Our target was nucleoside 2-deoxyribosyltransferase, an enzyme that moves deoxyribose from one nucleobase to another. The site was a largely helical surface, bordered by loops, with a mix of nonpolar, polar and charged side chains.

Here is the target sequence: MKVFLGGTINGSLWRDEVIDNISIDYFNPIVSEWNSEAVVNEEHEKKVCDYLLFVITPLMDGVYSIAEAADSSNKCPERTLLCVLGEDGGKVWSESQLNSLNQFKRLVEDNGAMVFDDLDGVIEFLNNLD

We started from this 69-residue minibinder: SKRAWAEMLLFLLAGFASGLSDDEVRERFKNADNPEDALKEIMKEAGISDEDIDEILKLLDEIFDDADD

Every structure here was computed, and every binding outcome was inferred from those models rather than measured.

The binder initially met the target mainly through helices 1 and 4. Each design mutated the best binder so far, which I'll call the parent sequence, and was compared with it.

## Design 1: Ile56Val, Ile63Leu

Ile56Val and Ile63Leu, both in helix 4, left predicted binding about the same. The smaller valine still lay against target Val63 and Tyr64, while the leucine kept target Asp71 and added Asn74. These conservative swaps seemed tolerated, but the parent sequence stayed as it was.

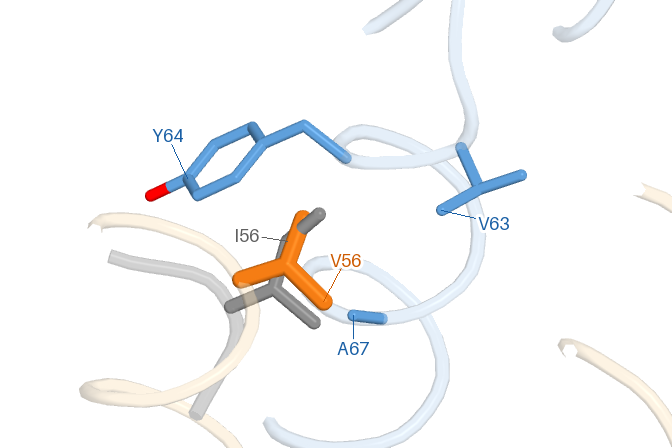
Ile56Val beside target Val63, Tyr64 and Ala67, with the old side chain gray, the new one orange and target residues blue. Throughout, dashed lines are the polar contacts of just the one model drawn; the description keeps to bonds found in a majority of the models.

## Design 2: Leu12Val

Leu12Val, in helix 1, was predicted to improve binding. Valine touched target Gln103 and Phe104, just as leucine had. Elsewhere, binder Leu13 reached target Ala67, and hydrogen bonds formed from the binder's Phe16 backbone to target Ser100 and from binder Asp22 to target Asn99, although binder Leu9 and Leu59 lost some packing. Perhaps the shorter side chain let the helix settle more snugly. This became the parent sequence.

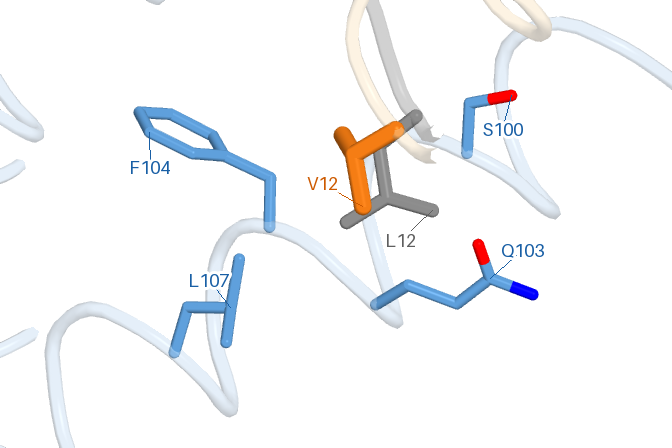
Leu12Val among target Ser100, Gln103, Phe104 and Leu107.

## Design 3: Trp5Met, Leu9Trp, Phe11Thr, Phe16Asn

Combining Trp5Met, Leu9Trp, Phe11Thr and Phe16Asn in helix 1 gave a large predicted loss, and the binder could not be placed reliably. In the parent sequence, Trp5 and Leu9 covered target Ala70 and Leu107, Phe11 only grazed the target, and Phe16 filled a pocket including target Met60, Val63, Ile66 and Leu101. Shrinking the large rings while enlarging position 9 probably spoiled the fit, though no single mutation could be blamed.

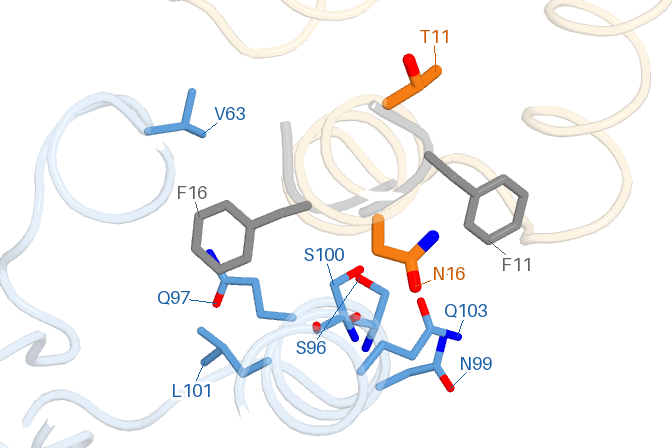
Phe16Asn and Phe11Thr, overlaid on the earlier pose, near target Val63, Gln97, Ser100 and Gln103.

## Design 4: Phe16His

On its own, Phe16His was predicted to impair binding severely, and no dependable pose emerged. Histidine kept a flat ring at this helix 1 position, but a smaller and more polar one. It likely filled the target's greasy pocket poorly and cost more to pull out of water.

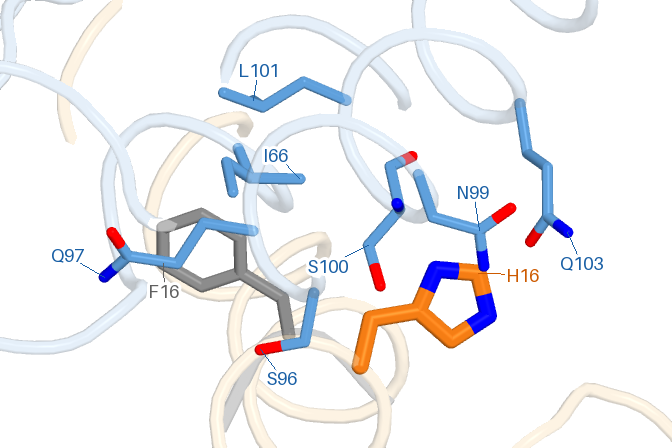
Phe16His, overlaid on the earlier pose, near target Ile66, Gln97, Ser100 and Leu101.

## Design 5: Val12Thr, Leu13Ala, Met43Leu, Glu62Gln

Val12Thr, Leu13Ala, Met43Leu and Glu62Gln brought a large predicted loss, leaving the binder's placement uncertain. In helix 1, Val12 had touched target Phe104, and Leu13 had covered target Val63, Ile66 and Ala67. Met43 in helix 3 was peripheral, while Glu62 in helix 4 had a salt bridge to target Lys75. Added polarity, reduced packing and the missing charge could each have contributed.

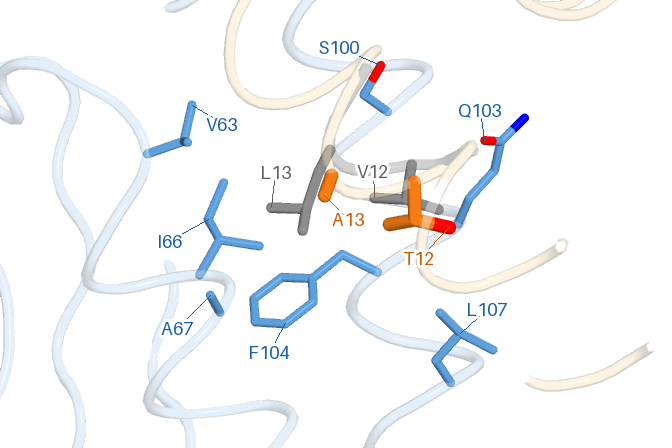
Val12Thr and Leu13Ala, superimposed on the earlier pose, with target Val63, Ile66, Ala67 and Phe104.

## Design 6: Phe16His, Glu55Arg

Pairing Phe16His with Glu55Arg was predicted to impair binding greatly. The binder shifted, and of the target residues that had surrounded phenylalanine, histidine kept only Gln97. In helix 4, arginine lay against target Tyr64 as glutamate had, and added a hydrogen bond to it. Given design 4, histidine was the likely cause.

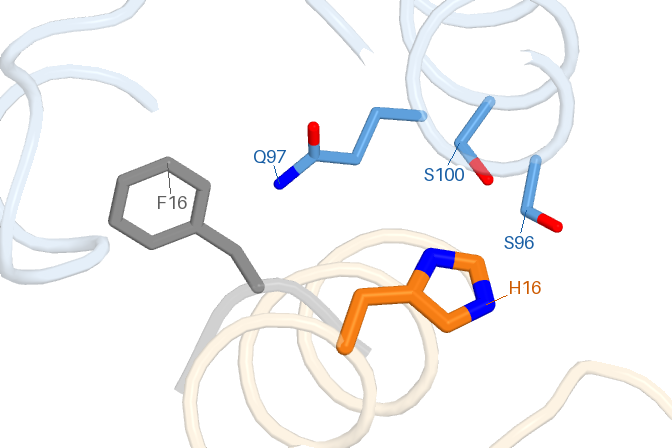
Phe16His near target Ser96, Gln97 and Ser100, with the old binder overlaid on the new pose.

## Design 7: Phe16His, Asp33Pro, Glu55Arg, Ile63Leu

With Phe16His, Asp33Pro, Glu55Arg and Ile63Leu, the predicted loss was again large, and there was no trustworthy complex to inspect. Binder Asp33 had sat in a loop without lasting target contact, while positions 55 and 63 had met target Tyr64 and Asp71. Histidine could account for the result, although proline's rigid backbone may also have mattered.

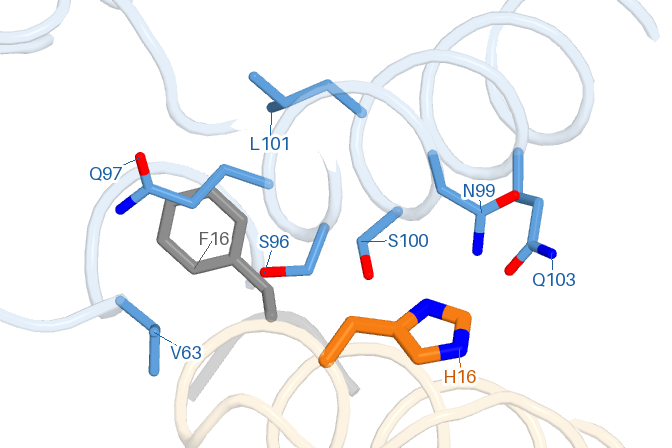
Phe16His, superimposed on the earlier pose, among target Val63, Gln97, Ser100 and Leu101.

## Design 8: Leu9Glu, Asp22Tyr, Ile56Phe, Glu62Trp

Leu9Glu, Asp22Tyr, Ile56Phe and Glu62Trp were predicted to impair binding sharply, with the pose left unresolved. Glutamate put a charge where leucine had met nonpolar target Ala70 and Leu107. The other mutations replaced a hydrogen-bonding aspartate in helix 2, added bulk facing target Val63 and Tyr64, and removed the partner of target Lys75. Burying an unpaired charge was one plausible problem among several.

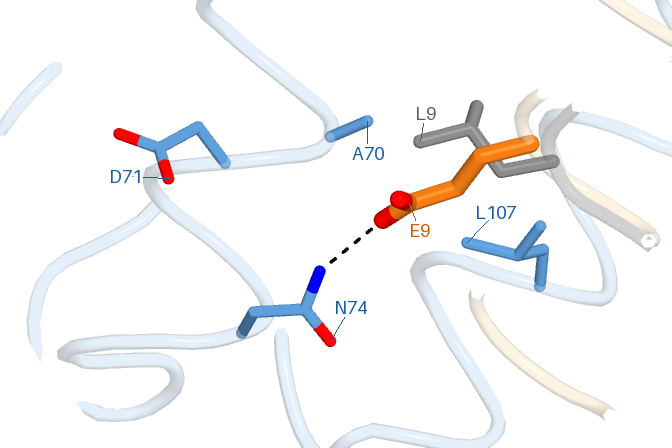
Leu9Glu beside target Ala70, Asp71, Asn74 and Leu107.

## Design 9: Phe11Asn, Phe16Gly, Glu62Gln, Ile63Leu

Next came Phe11Asn, Phe16Gly, Glu62Gln and Ile63Leu, and a large predicted loss with no convincing docked arrangement. Glycine offered no side chain for the pocket that binder Phe16 had filled, and it tends to loosen helices. That made it the leading suspect, though neutralizing the partner of target Lys75 might also have hurt.

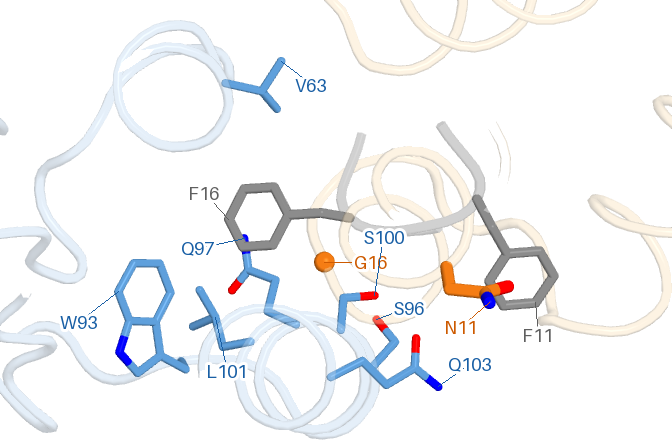
Phe16Gly and Phe11Asn, overlaid on the earlier pose, near target Val63, Trp93, Leu101 and Gln103.

## Design 10: Glu55Arg, Asp61Glu

Glu55Arg and Asp61Glu, in helix 4, made little difference to predicted binding. Position 55 rested on target Tyr64 with either charge, and position 61 made no consistent contact before or after. With no new partner for either, a neutral result made sense. The parent sequence still carried only Leu12Val.

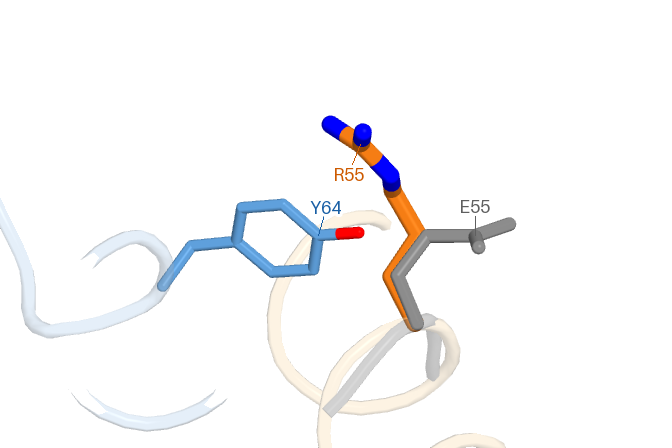
Glu55Arg next to target Tyr64.

## Design 11: Ile48Glu, Glu55Arg, Leu59Ile, Ile63Leu

Together, Ile48Glu, Glu55Arg, Leu59Ile and Ile63Leu produced a predicted gain. At loop position 48, isoleucine had leaned on target Val63; glutamate hydrogen-bonded to that residue's backbone and touched target Gly62. Binder Arg55 now lay against target Trp34 and Tyr64, hydrogen-bonded to the tyrosine and formed a salt bridge with target Glu42. Farther along helix 4, Ile59 kept target Ala67 and Asp71 but released Tyr64, and Leu63 moved from target Asp71 to Asn74.

Binder Glu51 and Asp52 also picked up target Trp34 and Tyr64, respectively. Since Glu55Arg and Ile63Leu had appeared in neutral designs, the benefit probably needed the other mutations or the combination. All four entered the parent sequence.

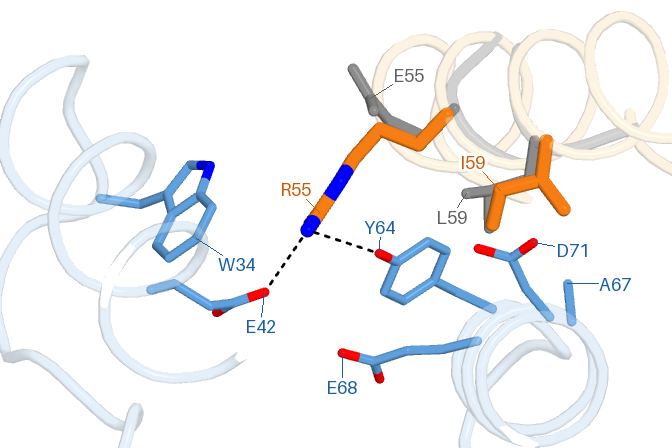
Leu59Ile and Glu55Arg with target Trp34, Glu42, Tyr64, Ala67 and Asp71.

## Design 12: Phe16His

In this new background, Phe16His caused a large predicted loss. Histidine gave up target Met60, Val63, Ile66 and Leu101, keeping Gln97 and hydrogen-bonding to Ser96. The binder shifted, and its Trp5 lost target Ala70 and Asn74. A polar contact apparently could not replace the packing that held helix 1 in position.

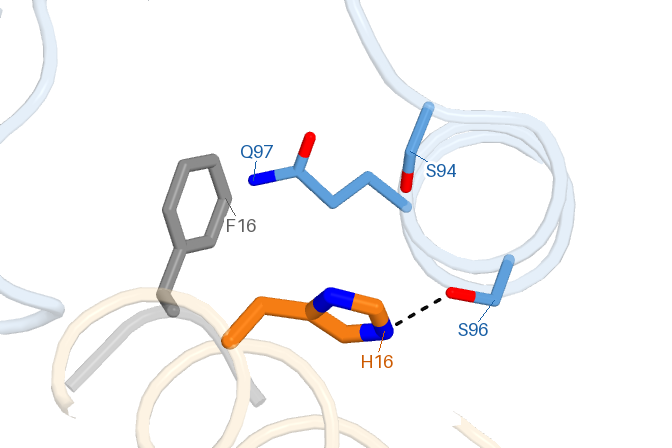
Phe16His near target Ser94, Ser96 and Gln97, with the old binder superimposed on the new pose.

## Design 13: Ala17Arg, Gly19Ser, Arg55Ile, Glu62Lys

Ala17Arg, Gly19Ser, Arg55Ile and Glu62Lys were predicted to impair binding heavily. Isoleucine still touched target Tyr64 but lost the hydrogen bond and the contacts with target Trp34 and Glu42. Lysine ended the salt bridge to target Lys75. In helix 1, Arg17 kept target Val63 and added Gly62, while the binder's loop residue Ser19 made no stable contact. The lost polar pairings offered a likely, though unisolated, explanation.

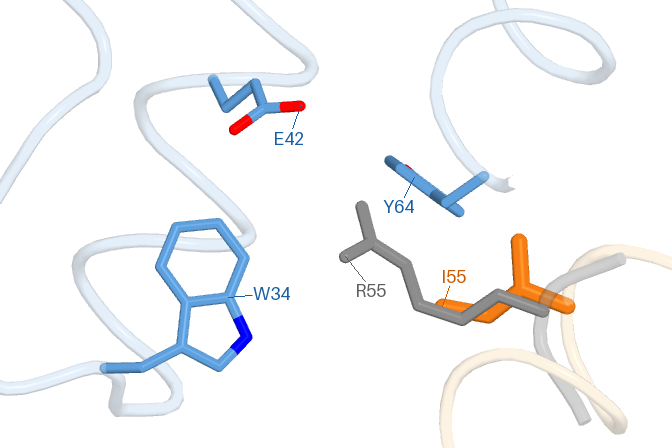
Arg55Ile beside target Trp34, Glu42 and Tyr64.

## Design 14: Ala17Met

Ala17Met, in helix 1, led to a predicted loss. Methionine touched only target Val63, as alanine had, while binder Leu13 lost target Ala67 and binder Asp52 lost target Tyr64. The extra bulk may have nudged the surfaces apart.

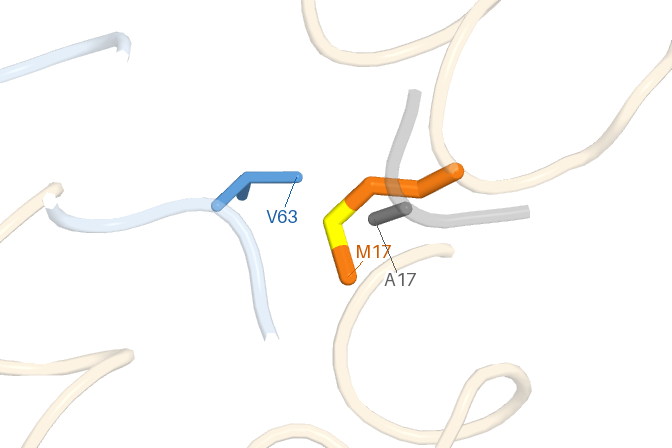
Ala17Met next to target Val63.

## Design 15: Trp5Gln, Glu48Val

For Trp5Gln with Glu48Val, the predicted loss was large. In helix 1, tryptophan had spread across target Ala70, Asn74, Leu107 and Asn111 and hydrogen-bonded to the Leu107 backbone; glutamine merely brushed Leu107 and Asn111. In the loop, valine's side chain could not hydrogen-bond to the backbone of target Val63. Two separate attachments seemed to weaken at once.

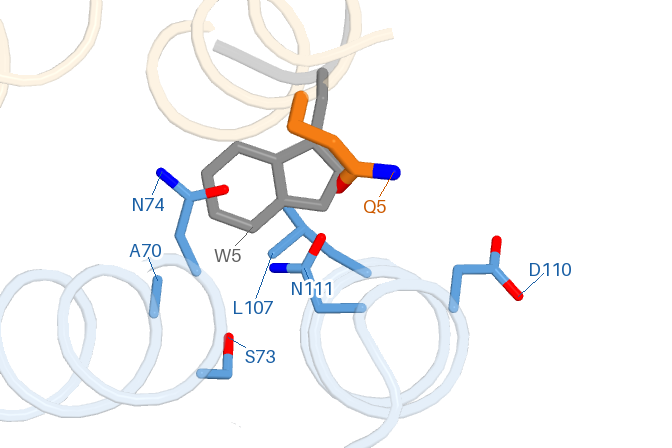
Trp5Gln among target Ala70, Asn74, Leu107 and Asn111.

## Design 16: Asp22Glu, Asp52Ile

Asp22Glu and Asp52Ile were predicted to impair binding. In helix 2, glutamate lost aspartate's hydrogen bonds to target Asn99 and Gln103, suggesting that length mattered even at equal charge. In helix 4, isoleucine still touched target Tyr64, but it could have shared responsibility. Binder Glu48 also slipped off target Gly62.

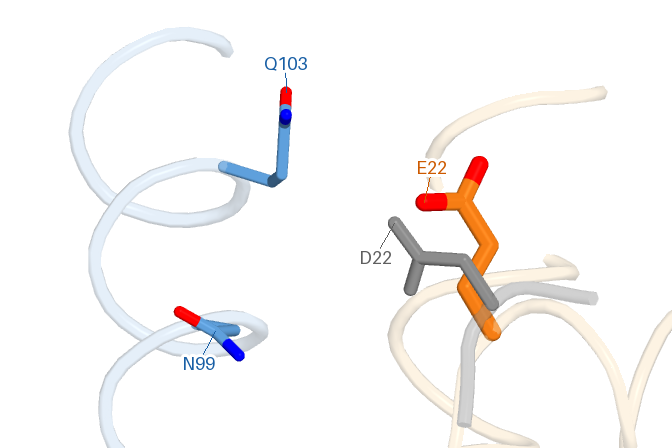
Asp22Glu near target Asn99 and Gln103.

## Design 17: Phe16Tyr, Glu62Arg

Phe16Tyr and Glu62Arg yielded a predicted gain. Tyrosine kept phenylalanine's pocket contacts and regained two that the parent sequence had lost: packing with target Trp93 and a backbone hydrogen bond to target Ser100. Unlike histidine, it preserved the six-membered ring, which probably explained its fit. In helix 4, arginine traded the salt bridge with target Lys75 for one with target Asp71, which had earlier faced a like charge. Either mutation or both could have helped, and both were kept.

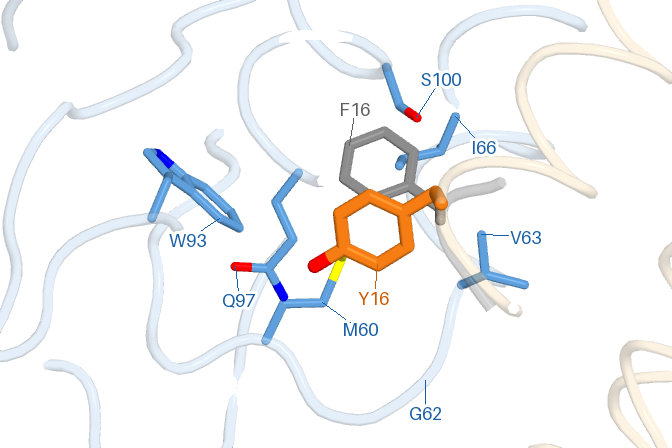
Phe16Tyr among target Met60, Val63, Ile66, Trp93 and Ser100.

## The resulting binder

Design 17 was the best overall, a large predicted gain over the start. It carried Leu12Val, Phe16Tyr, Ile48Glu, Glu55Arg, Leu59Ile, Glu62Arg and Ile63Leu, and its interface was modelled with confidence.

Here is its sequence: SKRAWAEMLLFVLAGYASGLSDDEVRERFKNADNPEDALKEIMKEAGESDEDIDRILKILDRLFDDADD

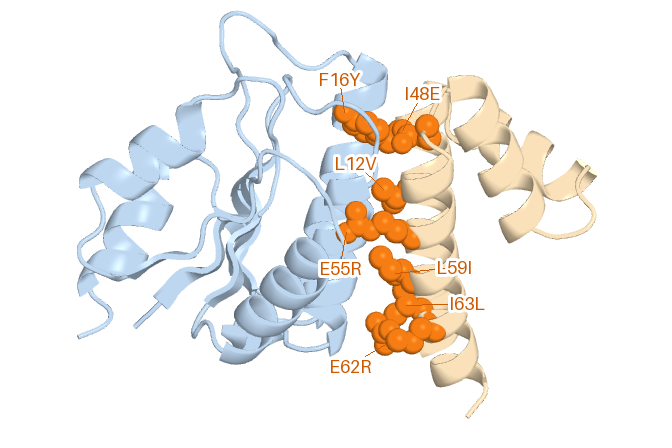
The final complex, with the target pale blue, the binder pale orange and side chains that differ from the start as orange spheres.

So what did this target want? On binder helix 1, the predictions favored a nonpolar stripe between two large rings: tryptophan at 5, leucines at 9 and 13, valine at 12, and tyrosine or phenylalanine at 16. On helix 4, they favored aliphatic side chains at 56, 59 and 63.

Around that core, the preferred binders had Asp22 reaching target Asn99 and Gln103, Glu48 meeting the backbone of target Val63, Arg55 on target Tyr64, and Arg62 paired with target Asp71, although these positions were only mutated in combinations.

Above all, the predictions argued against histidine or a small side chain at binder position 16. They also disfavored bulk at 17 and, less conclusively, a charge at 9 or the loss of tryptophan at 5.